Researcher: The target is a Sphingomonadaceae protein containing a T6SS transcription factor RovC-like DNA-binding domain. Its site is a largely helical, leucine-rich patch with several acidic residues.

Target sequence: MMSGKHFEDRAPDPPQLTVYDEEHLADYLRLLDADDDGTDWRDIAVRIFGIDPAAEPERAQEMHASHLARARWMTEVGYAWLLGPLATKQR

Starting minibinder, 92 residues: GERRRRAERFLRRMEERLDEALDERSKDFSAETVELIRDYFRFFFRIVRHLGIDDVDEIRDMLERLLERVARRLGDDDFDPEEFLRFLRSVQ

In silico complex, binder last:
């Protein structure tokens, strides 16, 4: 049995960092890189999520859109949780 | 500008040094541990670039906090964030 990452059909959307986020940092990077390159969502669905976009188009679109949105949130907001309290309190 | 180019050179050197450090310590860490460390650092480098942080001293401070989080996540008595940070600090 292959022990690997499990993708939810929809990425989490709470205002704080989750364990799911920390387990998927590499996948978020791949999504951001693919988005920067203009990669077709159908190729992303196959390569990253391992699902067939022809068989499950709505699932593939939701999985891509939600995880990409979460990846963007991570770079703008969520990263602060990774760094803990900001460096303004040095002593 | 000049500060931005210095920060980008610093980040590229840090990426190279991270790869070297992980290669040198790959016998001491499990493959899962190596990948965990790699994931945190690669995401960190993406964040610094996205935010446009161009103060190398600030980047170092942020990196120290990242290492503290990695150390807590690992829970490994053999992981010494200060030794690892010292290795990365050699980058100028």
């Amino acid at each position: 049995m292959m022990s690997g990452k499990h993708f939810e059909d929809r990425a989490p959307d709470p205002p704080q960092l989750t364990v799911y986020d920390e387990e998927h940092l590499a996948d978020y990077l791949r999504l951001l890189d693919a988005d920067d390159d203009g990669t077709d969502w159908r190729d992303i669905a196959v390569r990253i999520f391992g699902i067939d976009p022809a068989a499950e188009p709505e699932r593939a679109q939701e999985m891509h859109a939600s995880h990409l949105a979460r990846a963007r949130w991570m770079t703008e907001v969520g990263y602060a949780w990774l760094l803990g309290p900001l460096a303004t309190k040095q002593r | 500008g000049e500060r931005r180019r210095r920060a980008e050179r610093f980040l590229r050197r840090m990426e190279e040094r991270l790869d070297e450090a992980l290669d040198e310590r790959s016998k001491d860490f499990s493959a899962e541990t190596v990948e965990l460390i790699r994931d945190y650092f690669r995401f960190f480098f993406r964040i610094v670039r996205h935010l446009g942080i161009d103060d190398v001293d600030e980047i170092r401070d942020m990196l120290e906090r990242l290492l503290e989080r990695v150390a807590r996540r690992l829970g490994d008595d053999d992981f010494d964030p200060e030794e690892f940070l010292r290795f990365l600090r050699s980058v100028q």

Modeller: All structures and outcomes here are computed, not measured: each effect comes from comparing predicted interfaces. Mutations are made in the best binder so far, the parent.

Researcher: Is p.Asp39Trp/p.Arg42Trp better, worse or the same as the parent?

Modeller: Far worse, by prediction. In the parent's second helix, Asp39 rests against target Ala26 and Arg42 grazes target Leu29. The variant cannot be placed reliably, perhaps because two bulky rings crowd this edge.

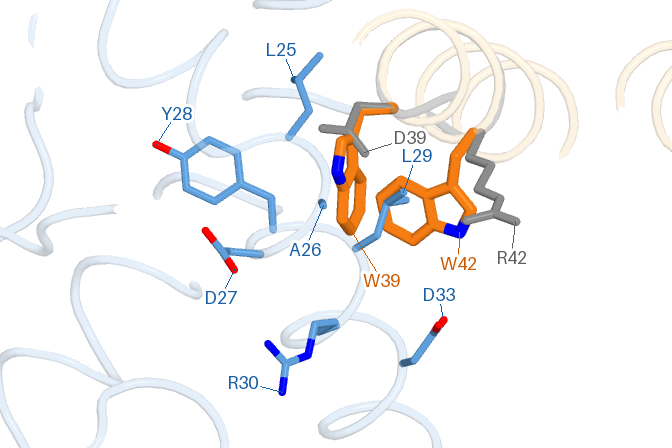
The p.Asp39Trp/p.Arg42Trp variant is laid onto the parent's pose, with old side chains gray, new ones orange and target residues, including Ala26 and Leu29, blue. The close-ups each come from a single predicted structure, whose polar contacts are dashed; some don't hold up in repeat predictions, and the text doesn't count them.

Researcher: Does p.Asp39Asn/p.Arg69Met leave binding unchanged?

Modeller: No, predicted binding falls steeply. Binder Asn39 adds contacts with target Leu25 and Leu29, but Met69, in the third helix, loses arginine's salt bridge to target Glu22 and hydrogen bond to the Trp81 backbone. Either mutation could be responsible.

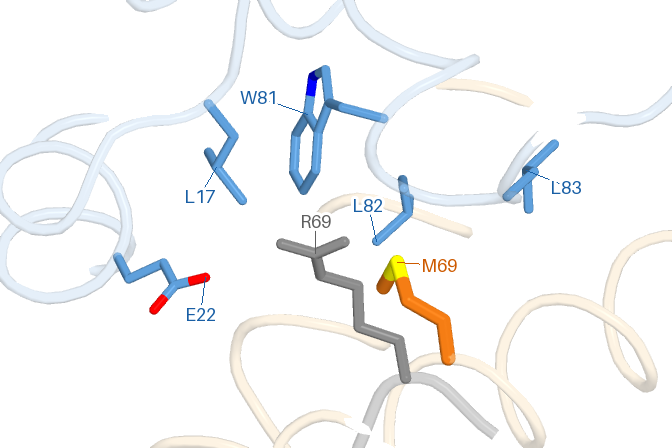
Here p.Arg69Met appears beside target Glu22, Trp81 and Leu82.

Researcher: Would p.Leu51His bind more weakly than the parent, or more strongly?

Modeller: More strongly, the prediction says. Leucine touches only target Tyr79; histidine keeps that contact, reaches Glu76 and hydrogen-bonds to the Thr75 backbone. A ring that both packs and bonds seems to suit this spot on the second helix. This design becomes the parent.

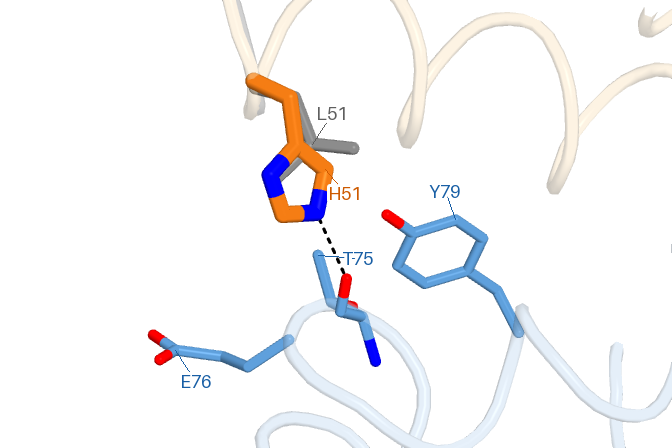
Target Thr75, Glu76 and Tyr79 are drawn with p.Leu51His.

Researcher: How does p.Arg69Lys/p.Arg73Asn compare with that parent?

Modeller: About the same in the model, so the parent stays. Both salt bridges to target Glu22 disappear, as does its hydrogen bond with binder Tyr40, suggesting these links are dispensable here. Binder Lys69 still touches target Leu82.

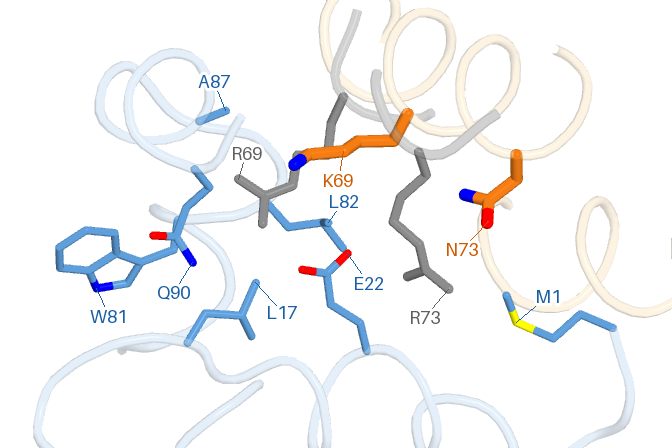
Here p.Arg69Lys/p.Arg73Asn appears with target Glu22 and Leu82.

Researcher: Does p.Phe43Tyr/p.Met62Ile leave binding unchanged?

Modeller: No, predicted binding drops. In the second helix, Tyr43 gains a hydrogen bond to the target's Met74 backbone but loses Leu25 and Tyr79. Binder position 62 keeps touching target Leu83. The hydroxyl may fit this greasy patch poorly, though its effect isn't isolated.

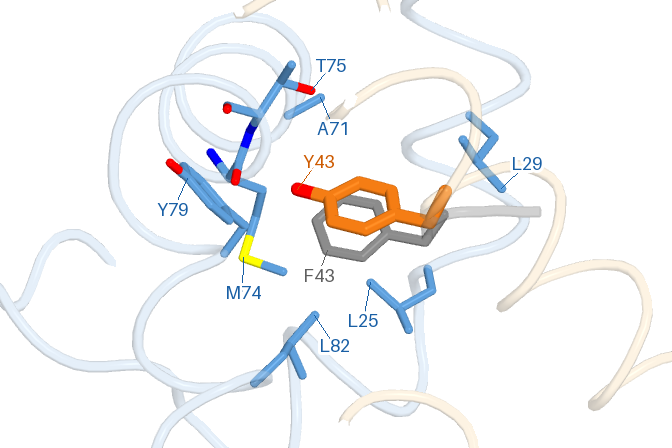
Target Leu25, Met74 and Tyr79 are drawn with p.Phe43Tyr.

Researcher: Would p.Asp39Phe be weaker or stronger?

Modeller: Weaker, by prediction. The ring reaches beyond target Ala26 to Leu29 and Arg30, but binder Phe43 loses target Leu29, and binder Tyr40 its hydrogen bond to target Glu22. The added bulk appears to disturb its neighbours.

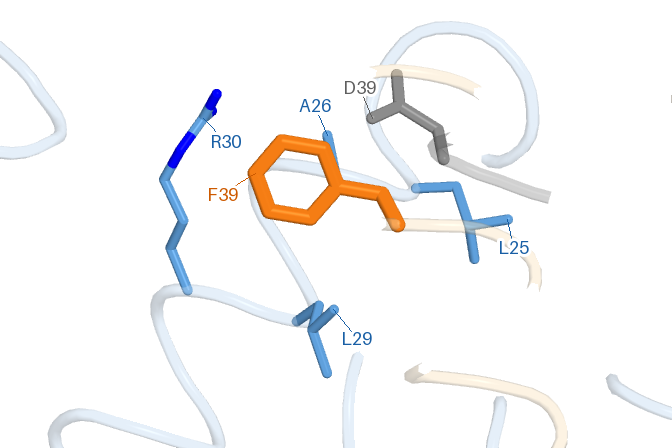
Here p.Asp39Phe appears beside target Ala26, Leu29 and Arg30.

Researcher: Is p.Ala31Glu/p.Glu35Asp/p.Phe43Ile/p.Arg46Lys better, worse or the same?

Modeller: Far worse, as modelled. Binder Ile43 loses target Leu25, Tyr79 and Leu82. Binder Lys46 keeps target Leu32 and the Asp36 salt bridge, but loses Leu29 and the Asp33 bridge. Reduced reach at these two positions is the likely cause, since binder positions 31 and 35 make no lasting contact.

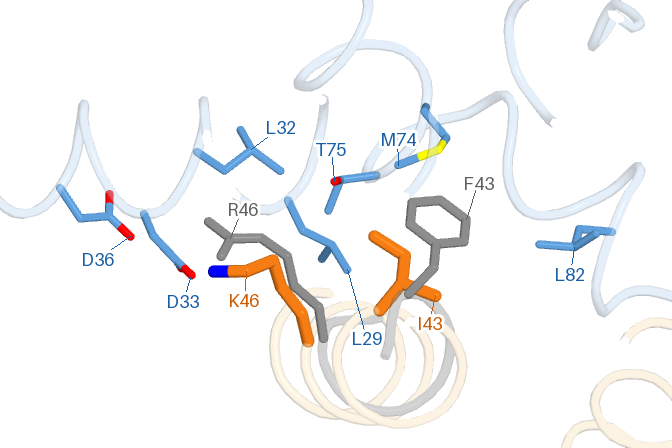
Target Leu29, Asp33 and Asp36 are drawn with p.Phe43Ile/p.Arg46Lys.

Researcher: Is binding unchanged by p.Glu35Asp/p.Ile47Leu/p.Glu58Asp/p.Arg69Lys?

Modeller: No, computed binding falls sharply. Binder Leu47 touches target Thr75 and Tyr79, just as isoleucine does. Binder Met62 loses target Leu83, and position 69 loses its bridge to target Glu22, a loss tolerated earlier. The contacts don't explain so large a drop.

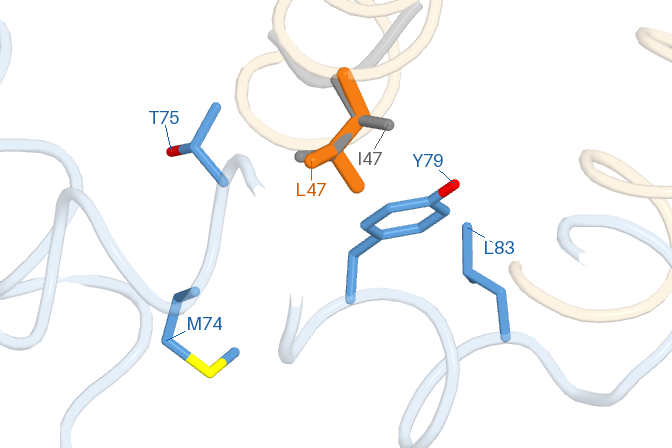
Here p.Ile47Leu appears with target Thr75, Tyr79 and Leu83.

Researcher: Would p.Arg65Leu weaken binding or strengthen it?

Modeller: Probably neither; the predictions are roughly equal, and the parent stays. Both side chains lean from the third helix onto target Leu83, so that contact apparently needs no charge.

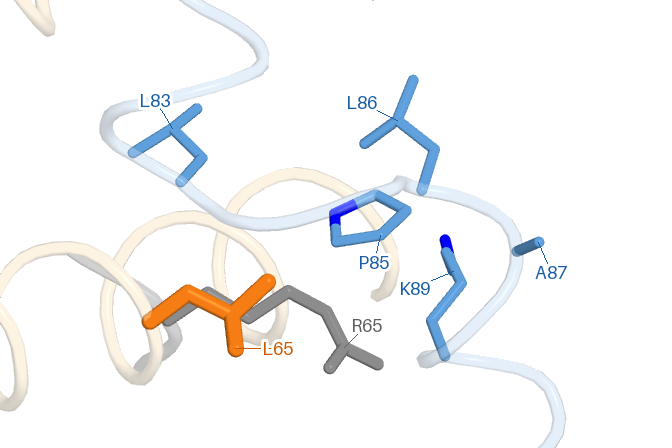
Target Leu83 and Ala87 are drawn with p.Arg65Leu.

Researcher: Is p.Arg42Ser/p.Arg65Ala better, worse or the same?

Modeller: Better, by prediction, and it becomes the parent. Binder Ser42 only brushes target Leu29, where arginine rests against it, and binder Ala65 keeps target Leu83. Binder Tyr40 gains packing against target Glu22, while binder Phe43 loses Leu29. These shifts don't clearly explain the gain or single out either mutation.

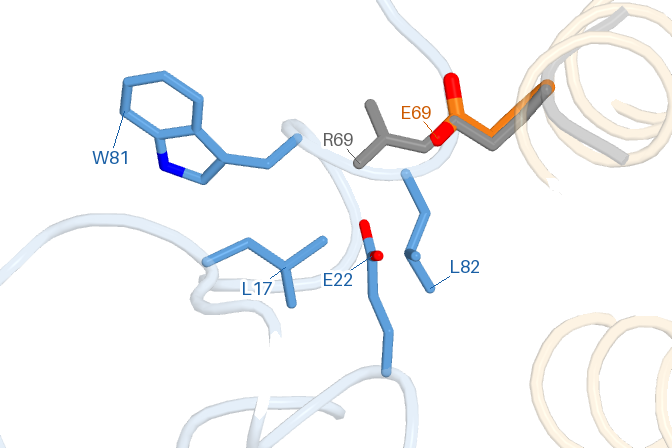
Here p.Arg69Glu appears beside target Glu22, Trp81 and Leu82.

Researcher: That design comes later in the order. Returning to the parent carrying only p.Leu51His, how does p.Arg42Phe/p.Arg69Glu compare?

Modeller: Worse, as modelled. Binder Phe42 only skims target Leu29, while binder Glu69 replaces a salt bridge with a like charge beside target Glu22. Repulsion plausibly contributes.

Researcher: Does p.Arg73Lys leave that parent's binding unchanged?

Modeller: Yes, essentially unchanged in the prediction, and it isn't kept. The salt bridge to target Glu22 fades to a glancing contact, again suggesting it adds little.

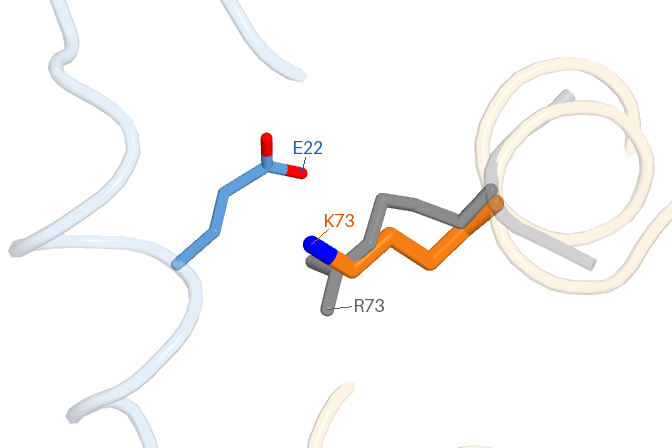
Target Glu22 is drawn with p.Arg73Lys.

Researcher: Would p.Glu35Val/p.Asp39Val/p.Phe43Val/p.His51Ala be weaker or stronger?

Modeller: Much weaker, by prediction. Binder Val39 adds target Leu25, but binder Val43 loses target Met74, Tyr79 and Leu82, and binder Ala51 gives up histidine's hydrogen bond and packing. Removing both rings probably leaves the site poorly covered.

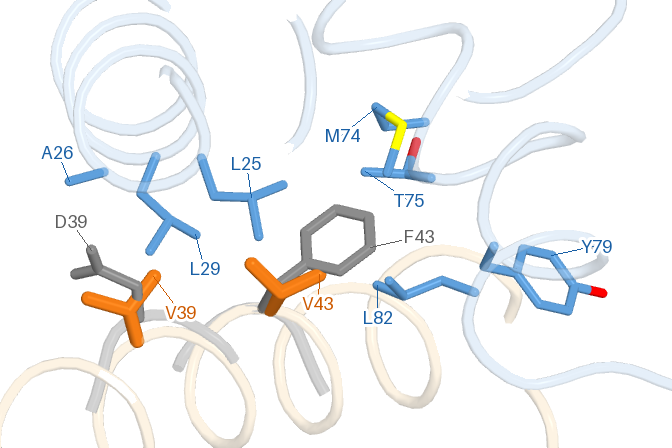
Here p.Phe43Val/p.Asp39Val appears with target Leu25, Ala26 and Met74.

Researcher: And p.Arg42Ser/p.Arg65Ala comes here?

Modeller: Yes. With its predicted improvement, both mutations are carried forward from this point, alongside p.Leu51His.

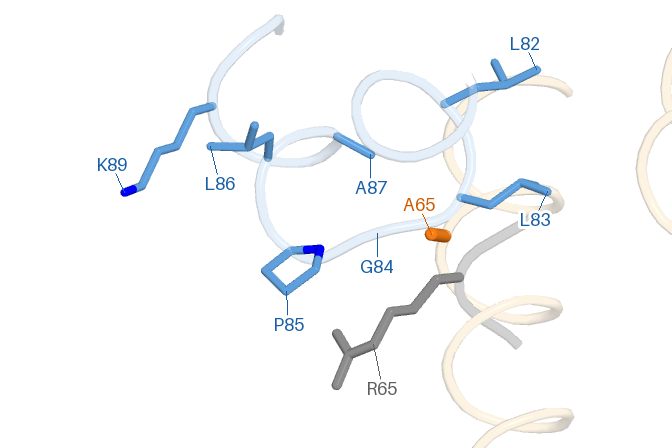
Target Leu82 and Leu83 are drawn with p.Arg65Ala.

Researcher: Does p.Leu11Ile/p.His50Lys/p.Arg72Leu/p.Gln92Asn leave binding unchanged?

Modeller: Yes, predicted binding is about level, so the parent stays. Binder Lys50 keeps target Thr75 but loses a hydrogen bond to Glu76. Binder Leu72 sheds both a backbone hydrogen bond and a like-charge encounter with target Arg91, which may offset each other. The other two positions make no lasting contact.

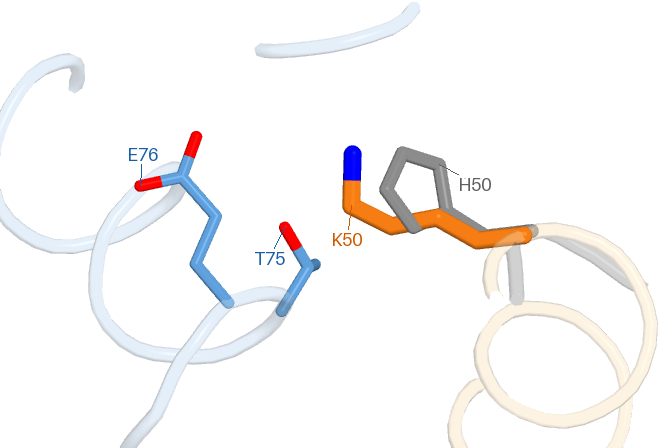
Here p.His50Lys appears beside target Thr75 and Glu76.

Researcher: Would p.Phe44Met/p.Ile47Val/p.Asp61Arg/p.Pro81Ala be weaker or stronger?

Modeller: Stronger, by prediction, and all four are kept. In the second helix, Phe44 touches only target Leu83, whereas methionine also reaches Tyr79 and Leu82. Binder Val47 keeps target Thr75 and Tyr79 but releases Leu83. Binder Phe43 regains target Leu29 while leaving Tyr79 and Leu82. Positions 61 and 81 of the binder form no stable contacts, so repacking around flexible methionine is a plausible, unisolated cause.

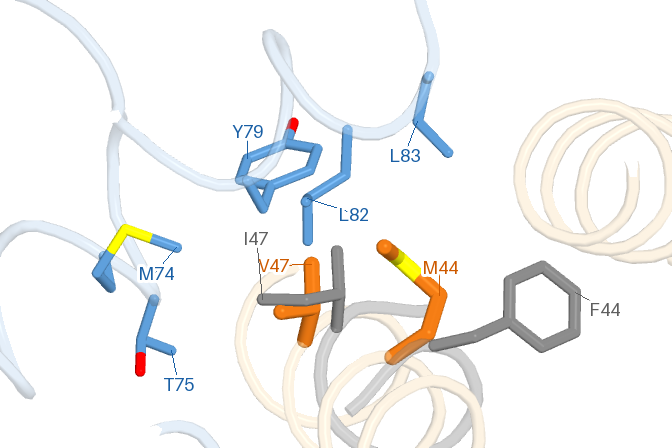
Target Tyr79, Leu82 and Leu83 are drawn with p.Ile47Val/p.Phe44Met.

Researcher: Is p.Tyr40Ser/p.Ser42Met/p.Glu68Gln/p.Arg69Val better, worse or the same?

Modeller: Far worse, as computed. Binder Ser40 loses tyrosine's hydrogen bond to target Glu22 and nearly all its packing, including on Leu82. Binder Val69 touches target Leu82 and Leu83 but drops the polar links to Glu22 and Trp81. These losses probably dominate, as contacts at the other two positions don't change.

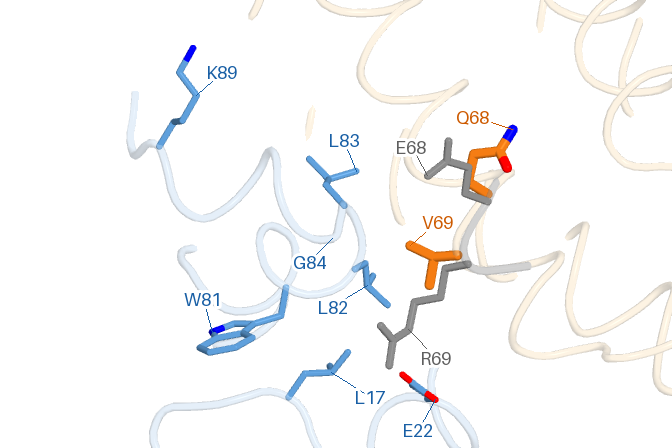
Here p.Arg69Val/p.Glu68Gln appears with target Glu22, Trp81 and Leu82.

Researcher: Which design is best overall?

Modeller: The one carrying p.Arg42Ser/p.Phe44Met/p.Ile47Val/p.Leu51His/p.Asp61Arg/p.Arg65Ala/p.Pro81Ala. It is predicted to be far better than the start, with a confidently modelled interface.

Its sequence: GERRRRAERFLRRMEERLDEALDERSKDFSAETVELIRDYFSFMFRVVRHHGIDDVDEIRRMLEALLERVARRLGDDDFDAEEFLRFLRSVQ

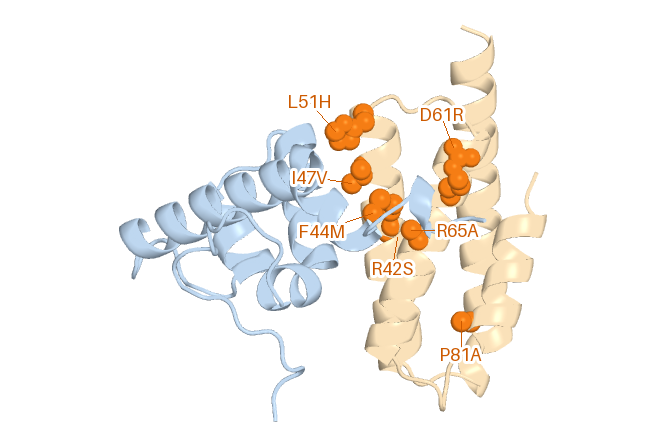
The whole final complex shows the target pale blue, the binder pale orange and side chains differing from the start as orange spheres.

Researcher: What does this target want from a binder?

Modeller: The predictions favor a second helix that covers the target's hydrophobic patch with binder Tyr40, Phe43, Met44 and Val47. Around that core, they favor binder Arg46 bridging target Asp33 and Asp36, binder His51 bonding to the target's Thr75 backbone, and a positive residue at binder position 69 near target Glu22. Only the histidine's benefit is isolated.

Small side chains suffice at binder positions 42 and 65, and lysine is tolerated at 50 and 73. The predictions argue against bulk at binder position 39 and, from combined mutations, against replacing Phe43, shrinking Tyr40 or putting an acid at 69.